Client: The target is pyridoxal phosphate homeostasis protein: MDIKENLTKFTEKIPSNVQLIAVSKTRTIEEMEEAYEFGIRKFGENKVQEIIRKFDEFHQEVEWHLIGHLQTNKVKYIVDKVHLIQSLDSIKLLKEIEKVYGKHNKIANTLIQVNIGREEQKYGILEEELDELIEAIEACNNVNVLGIMTIIPKGTEEECRKYFSKTHKLFCELKEKKFKNIKMDILSMGMSGDYEIAIEEGSNMVRIGQGIFGKRLYK

The starting minibinder is: DILDELIAIARQMQAEIVEETYENDDDNGYGGGIDTPAADRAFERVVFYQNIVDALKELKRRQQQ

Predicted starting complex, target first:
Amino acid sequence: MDIKENLTKFTEKIPSNVQLIAVSKTRTIEEMEEAYEFGIRKFGENKVQEIIRKFDEFHQEVEWHLIGHLQTNKVKYIVDKVHLIQSLDSIKLLKEIEKVYGKHNKIANTLIQVNIGREEQKYGILEEELDELIEAIEACNNVNVLGIMTIIPKGTEEECRKYFSKTHKLFCELKEKKFKNIKMDILSMGMSGDYEIAIEEGSNMVRIGQGIFGKRLYK
Amino acid sequence: DILDELIAIARQMQAEIVEETYENDDDNGYGGGIDTPAADRAFERVVFYQNIVDALKELKRRQQQ
Repeated sequence: MDIKENLTKFTEKIPSNVQLIAVSKTRTIEEMEEAYEFGIRKFGENKVQEIIRKFDEFHQEVEWHLIGHLQTNKVKYIVDKVHLIQSLDSIKLLKEIEKVYGKHNKIANTLIQVNIGREEQKYGILEEELDELIEAIEACNNVNVLGIMTIIPKGTEEECRKYFSKTHKLFCELKEKKFKNIKMDILSMGMSGDYEIAIEEGSNMVRIGQGIFGKRLYK
Repeated sequence: DILDELIAIARQMQAEIVEETYENDDDNGYGGGIDTPAADRAFERVVFYQNIVDALKELKRRQQQ
């Protein structure tokens, strides 16, 4: 698999106003170097421990995105390493981010993760929980919210489009409101199998792993 | 350089721990649902090896003085 060739194909298809996050979970430093040589500077990781290791070992110019669930006890490990936390999904997590980043005199940049499909086994807040979370965010001094993120249920193209459209509608509704700590600049949705649909429905940030790096090696 | 070799070994251990974690927790995309005792242990082990790397890098810095 030629990583640079794959990246060429994605960058030709992705509009200039859409950001590409290279999802590097399970990828070796060598694989990531090929993406970096191509010009990729935004890498997404699911696990804090992988960011800890890779931050030390990989280029300092990289903007790390934490795109997986963030446990409150791990917030302290990412303060000086993570550019964007895409997985803000509870008031409990918000309070820990506010406390930890406040102690370091830093401001966290985050996206609210919405469980748009209402899947019980998935992370993300439900739409009806959003008002309470927003109220809490507006009381913070060390947290910015720059938009929303979602992971849609698996489904047909028509089903995917419905969930992306619903998420975009929510994003636009919030964008029309005035907030102290919230600016709806980023709509992070769409992955290797559905990014084109996500872009059509208003995504401006896509998260591509397998499409860039290939299938993970098993066994 | 022995310090570089030790750092490389510690980093290799970290990579193996992370790989084991993904094999047990597949791939829900953002599988961030890894809140098992085994995942917590794996996290702590990665941090342990990172502390070793940090100590070795500090020792290497002192040797350059």

Consultant: All structures and binding effects here are predicted, not measured.

Client: What does Gly33→Asp + Val47→Phe + Lys57→Tyr do to the binder?

Consultant: It is predicted to bind worse. In the starting design, our template, Gly33 grazes target Tyr123, Val47 rests on target Tyr77, and Lys57 pairs with target Asp56. The variant cannot be placed reliably, so crowding and the lost charge are only possible causes.

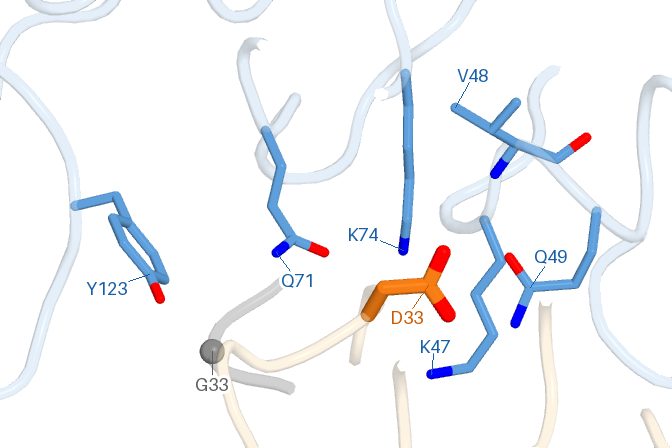
Gly33→Asp overlaid on the template's pose, with the old residue gray, the new orange, and target residues including Gln71 and Tyr123 blue. Throughout, dashed lines are the polar contacts of just the one model drawn; some don't hold up in repeat predictions, and the text doesn't count them.

Client: And Phe43→Trp alone?

Consultant: That is predicted to destabilize the complex greatly. Phe43, on the binder's second helix, nestles among target Val48, Gln49, Ile52, Lys74 and Tyr77. Tryptophan yields no dependable pose, suggesting that its larger ring does not fit.

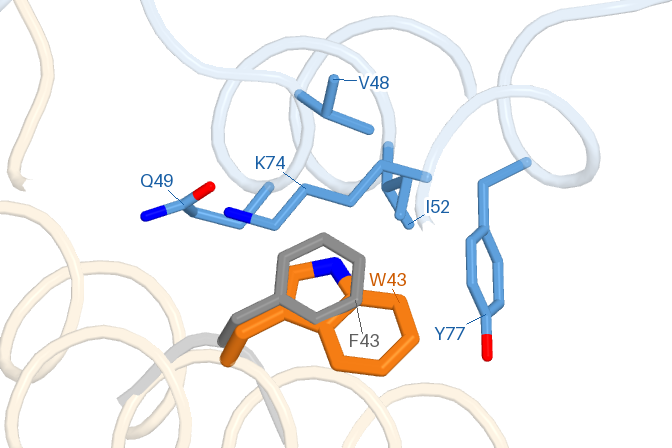
Phe43→Trp overlaid on the template's pose, beside target Val48, Ile52 and Tyr77.

Client: What about Ala15→Ser + Asp25→Thr + Asp35→Asn?

Consultant: Predicted binding is about the same, so the template stays. Ser15 still meets target Arg53. In the binder's loop, Thr25 gives up the salt bridge to target Lys47, while Asn35 keeps the hydrogen bond to target Gln71 but not Tyr123. Neither acid seems essential here.

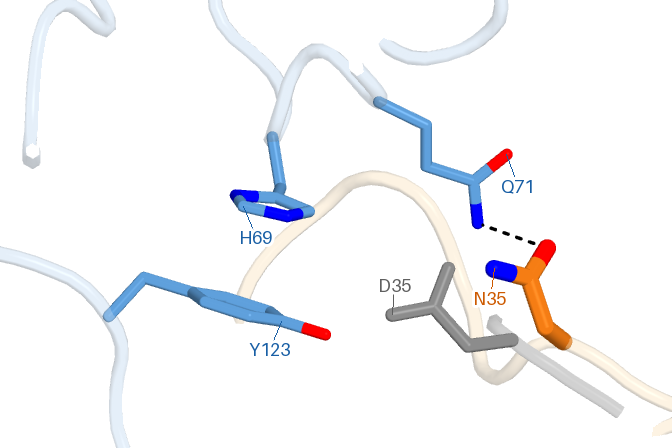
Asp35→Asn near target His69, Gln71 and Tyr123.

Client: How does Tyr22→Glu fare?

Consultant: It is computed to be roughly neutral and is not kept. The first-helix tyrosine lies against target Lys25, Thr26 and Lys47. Glutamate retains Thr26 and forms a salt bridge with Lys47, perhaps offsetting the lost packing.

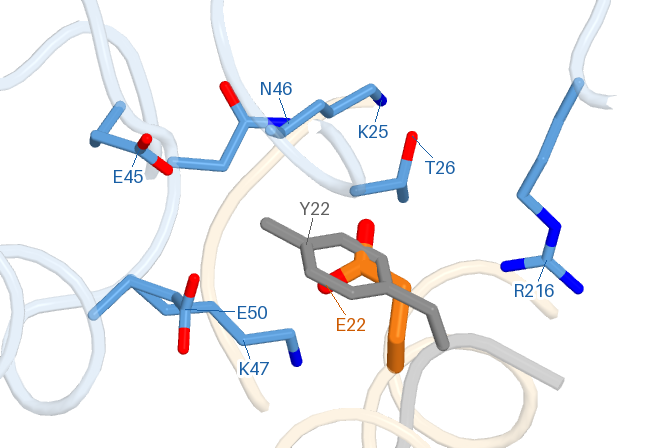
Tyr22→Glu near target Lys25, Thr26 and Lys47.

Client: And Ala15→Gln + Tyr30→Leu + Val53→Asp?

Consultant: This is a far poorer predicted binder, with no trustworthy pose. Binder Tyr30 sits against target Ile67, Ile151 and Met191 and hydrogen-bonds to Arg207, a bond leucine's side chain cannot make. Binder Asp53 might also repel target Asp56, but the effects cannot be separated.

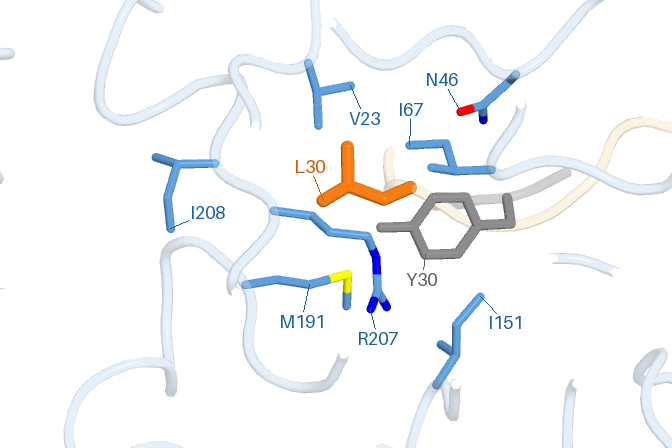
Tyr30→Leu near target Ile67, Ile151, Met191 and Arg207.

Client: What comes of Ala15→Ser + Glu19→Asp + Tyr22→Arg + Asp35→Ala?

Consultant: Expected affinity hardly moves, and the template stands. Arg22 pairs with target Glu50, Ala35 loses the hydrogen bonds to target Gln71 and Tyr123, and Ser15 and Asp19 make little or no contact. Position 22 apparently accepts either charge, having partners for both.

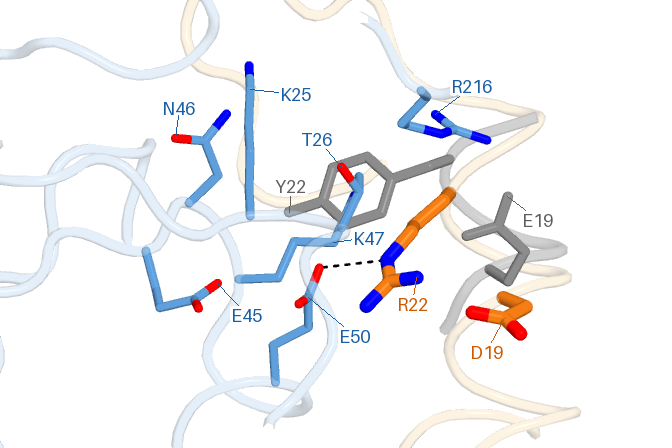
Tyr22→Arg + Glu19→Asp with target Thr26, Lys47 and Glu50.

Client: And Asp25→Ala + Asp27→Asn + Asp35→Lys + Gln50→Glu?

Consultant: The set is computed to be highly unfavorable. No reliable pose emerges, but it removes the acids that pair with target Lys47, Lys25 and Arg216 and adds one near target Asp56. Poor charge matching is a plausible cause.

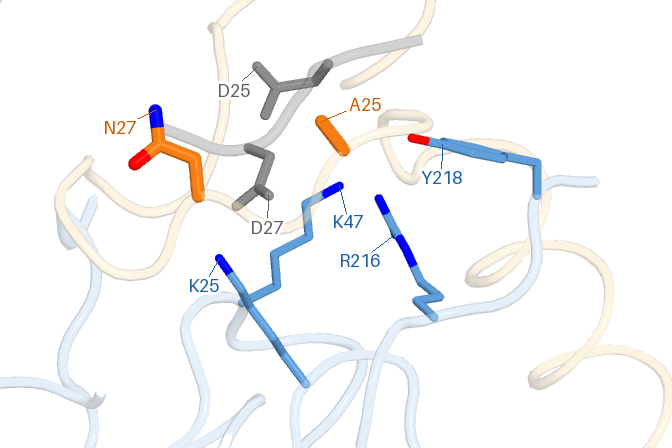
Asp27→Asn + Asp25→Ala near target Lys25, Lys47 and Arg216.

Client: What does Tyr30→Pro do?

Consultant: It is predicted to stabilize the complex, and this variant becomes the template. Proline keeps contact with target Met191 and Arg207 and adds Val23, while the backbone of binder Gly31 gains a hydrogen bond to target Asn46. The rigid ring may shape the loop usefully, outweighing losses such as binder Asp25's salt bridge.

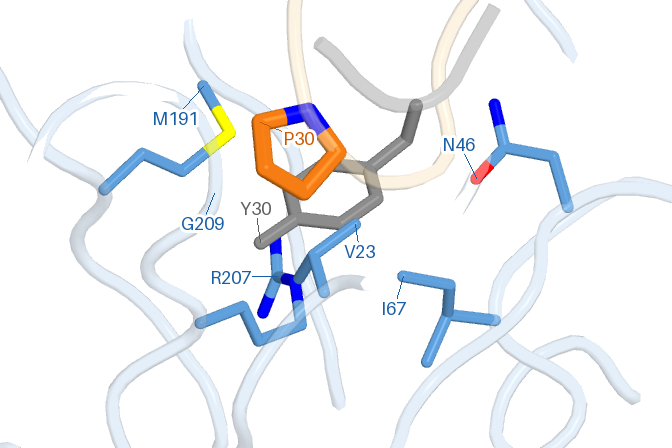
Tyr30→Pro near target Val23, Met191 and Arg207, with the old binder overlaid on the new pose.

Client: How about Asp27→Gln + Pro30→Ile + Gly32→Phe + Asp40→Asn?

Consultant: These are expected to reduce affinity sharply. Positions 27 and 40 lose their salt bridges to target Lys25 and Lys74, Ile30 finds no lasting contact, and position 32 loses its backbone hydrogen bond to target Asn46. Much of the loop lets go.

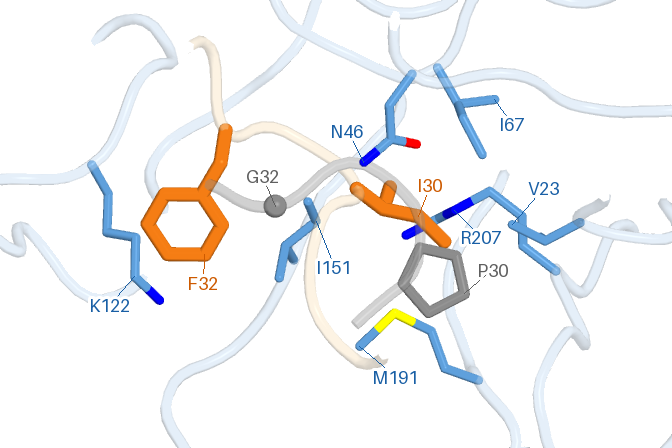
Pro30→Ile + Gly32→Phe with target Val23, Asn46 and Met191.

Client: And Gly31→Tyr?

Consultant: The variant is predicted to bind worse. Tyrosine only brushes the target, and binder positions 31 and 32 both lose backbone hydrogen bonds to target Asn46. Glycine probably permits a close approach that a bulky residue prevents.

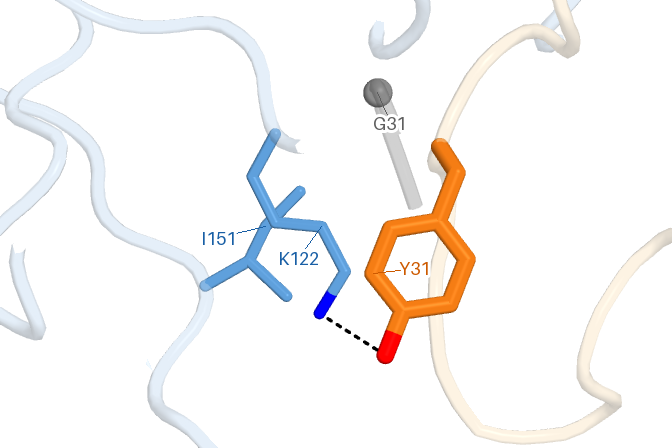
Gly31→Tyr near target Lys122 and Ile151, with the old binder overlaid on the new pose.

Client: What about Asp26→Pro?

Consultant: It is computed to be unfavorable. Neither residue holds a contact with the target, so the effect is presumably indirect, through loop shape. Binder Thr21 and Gly31 lose their hydrogen bonds to target Gln49 and Asn46.

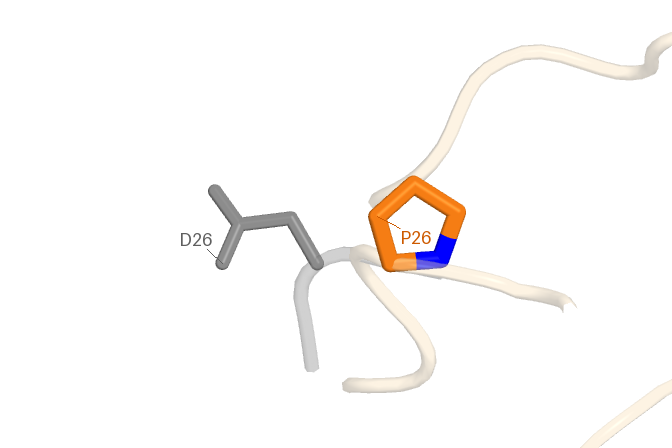
Asp26→Pro, with no target residue close enough to draw.

Client: And a round with Ala15→Asp + Pro30→Tyr + Asp35→Lys?

Consultant: That gives a much poorer predicted binder. Asp15 gains a salt bridge to target Arg53, and Tyr30 returns to target Ile67 and Ile151. Lys35, however, forfeits the salt bridge to target Lys47 and hydrogen bonding to Tyr123. Reversing that charge and removing the proline may both hurt.

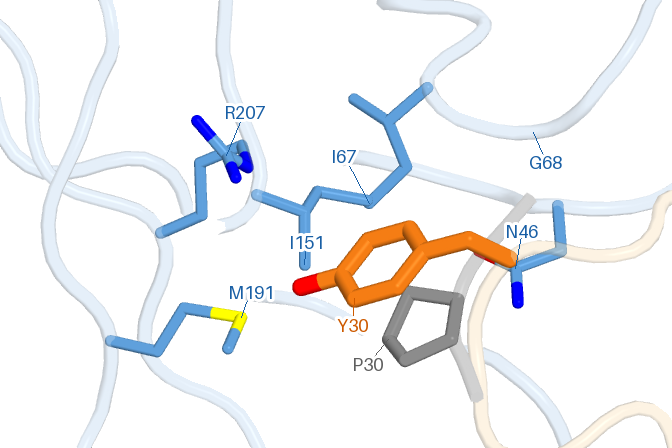
Pro30→Tyr near target Ile67, Ile151 and Met191, with the old binder overlaid on the new pose.

Client: What of Pro30→Tyr + Asp35→Lys + Asp40→Gln?

Consultant: This combination is predicted to destabilize the complex. Tyr30 reaches target His69 and Ile151, but Lys35 has no regular partner, and Gln40 trades bonds with target Gln71 and Lys74 for a hydrogen bond to Asn73. These basic surroundings may disfavor the added positive charge.

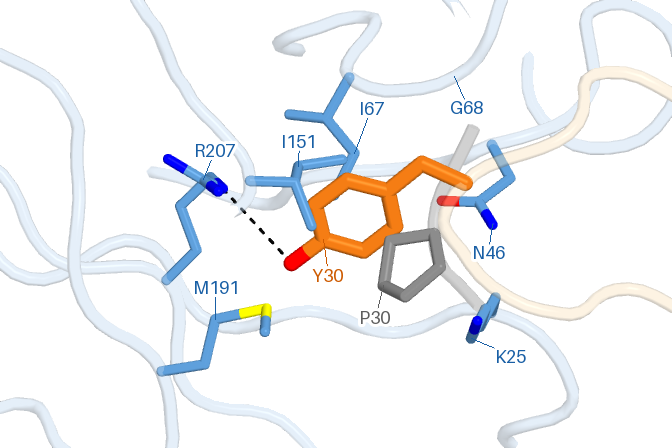
Pro30→Tyr near target Gly68 and Ile151, with the old binder overlaid on the new pose.

Client: How does Thr21→Ser + Pro30→Asp + Asp35→Glu fare?

Consultant: It is expected to enhance affinity, and all three mutations enter the template. Ser21 preserves the hydrogen bond to target Gln49. Asp30 hydrogen-bonds to target Ser192 and the backbone of Gly209 and Gln210, a setting that suits a carboxylate. The longer Glu35 pairs with target Lys74 as well as Lys47. No mutation can be credited alone.

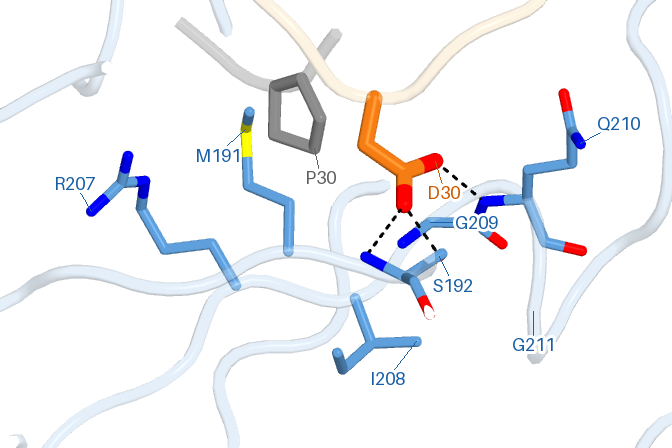
Pro30→Asp near target Ser192, Gly209 and Gln210.

Client: And Ala15→Asp + Ile17→Ala + Val18→Ile + Asp26→Pro?

Consultant: This variant is predicted to bind better and becomes the template. Asp15 forms a salt bridge with target Arg53, and Ile18 lies against target Gln49 and Arg53, while Ala17 and Pro26 make little or no contact. The pose shifts, moving binder Asp30 to target His69 and Tyr123. Gains around Arg53 may explain the result, though Asp15 and Pro26 both appear in earlier losing variants, so context seems to matter.

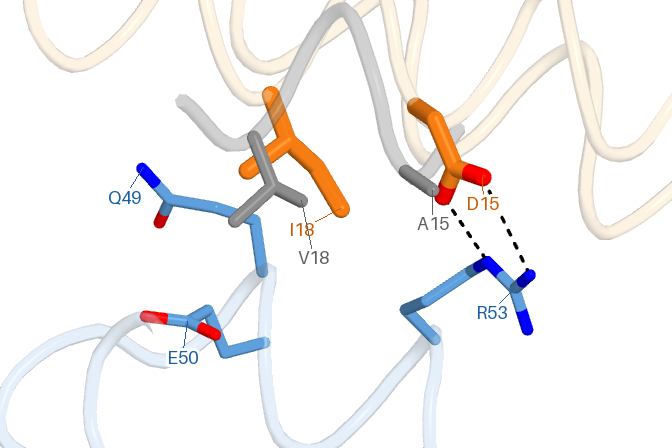
Val18→Ile + Ala15→Asp near target Gln49, Glu50 and Arg53.

Client: What does Gln14→Thr + Asp30→Ile + Phe43→Tyr do?

Consultant: It is computed to be strongly unfavorable, with no credible pose. Threonine shortens a side chain resting on target Arg53, isoleucine removes a loop charge, and tyrosine adds a hydroxyl where phenylalanine fits against target Val48 and Ile52. Any of these could contribute.

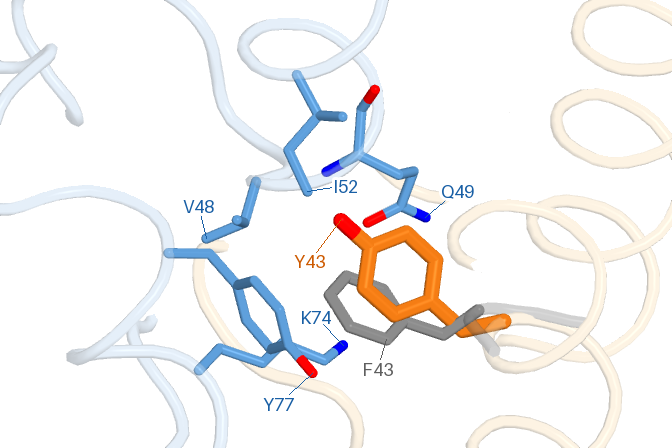
Phe43→Tyr overlaid on the template's pose, beside target Val48, Ile52 and Tyr77.

Client: And Ser21→Val + Asp30→Ile + Ile34→Met?

Consultant: They are expected to reduce affinity greatly. Val21 loses the hydrogen bond to target Gln49, Ile30 leaves target His69 for Lys122, and Met34 stays unengaged. Binder Asp25 and Gly31 also lose backbone hydrogen bonds to target Lys47, suggesting a displaced loop.

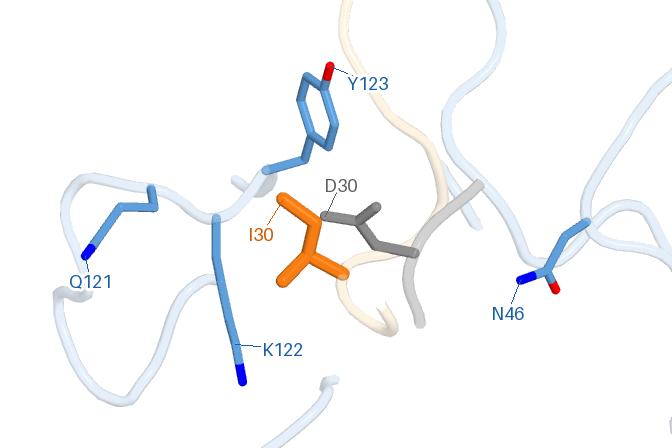
Asp30→Ile near target Lys122 and Tyr123.

Client: Which design ranks highest overall?

Consultant: The template carrying Ala15→Asp + Ile17→Ala + Val18→Ile + Thr21→Ser + Asp26→Pro + Tyr30→Asp + Asp35→Glu, a far better predicted binder than the start: DILDELIAIARQMQDEAIEESYENDPDNGDGGGIETPAADRAFERVVFYQNIVDALKELKRRQQQ

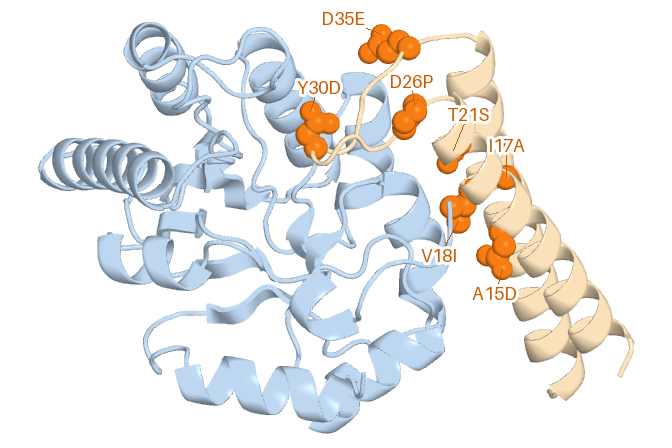
The final complex, with the target pale blue, the binder pale orange, and side chains that differ from the start as orange spheres.

Client: So what does this target want from a binder?

Consultant: The predictions favor phenylalanine at binder position 43, against target Val48, Ile52 and Tyr77. On the first helix, they favor Asp15 together with Ile18 around target Arg53, and a small hydroxyl side chain at 21 for target Gln49. Position 22 is tolerant.

In the loop, they favor acids at 25 and 27 facing target Lys47 and Lys25, though the one at 25 appears dispensable. Aspartate or proline suits 30, glycines at 31 and 32 offer backbone hydrogen bonds, and 35 does well with glutamate near target Gln71.

They argue against tryptophan at 43 and bulk at 31. Lysine at 35 and leucine or isoleucine at 30 also look best avoided, although that evidence comes only from combined mutations.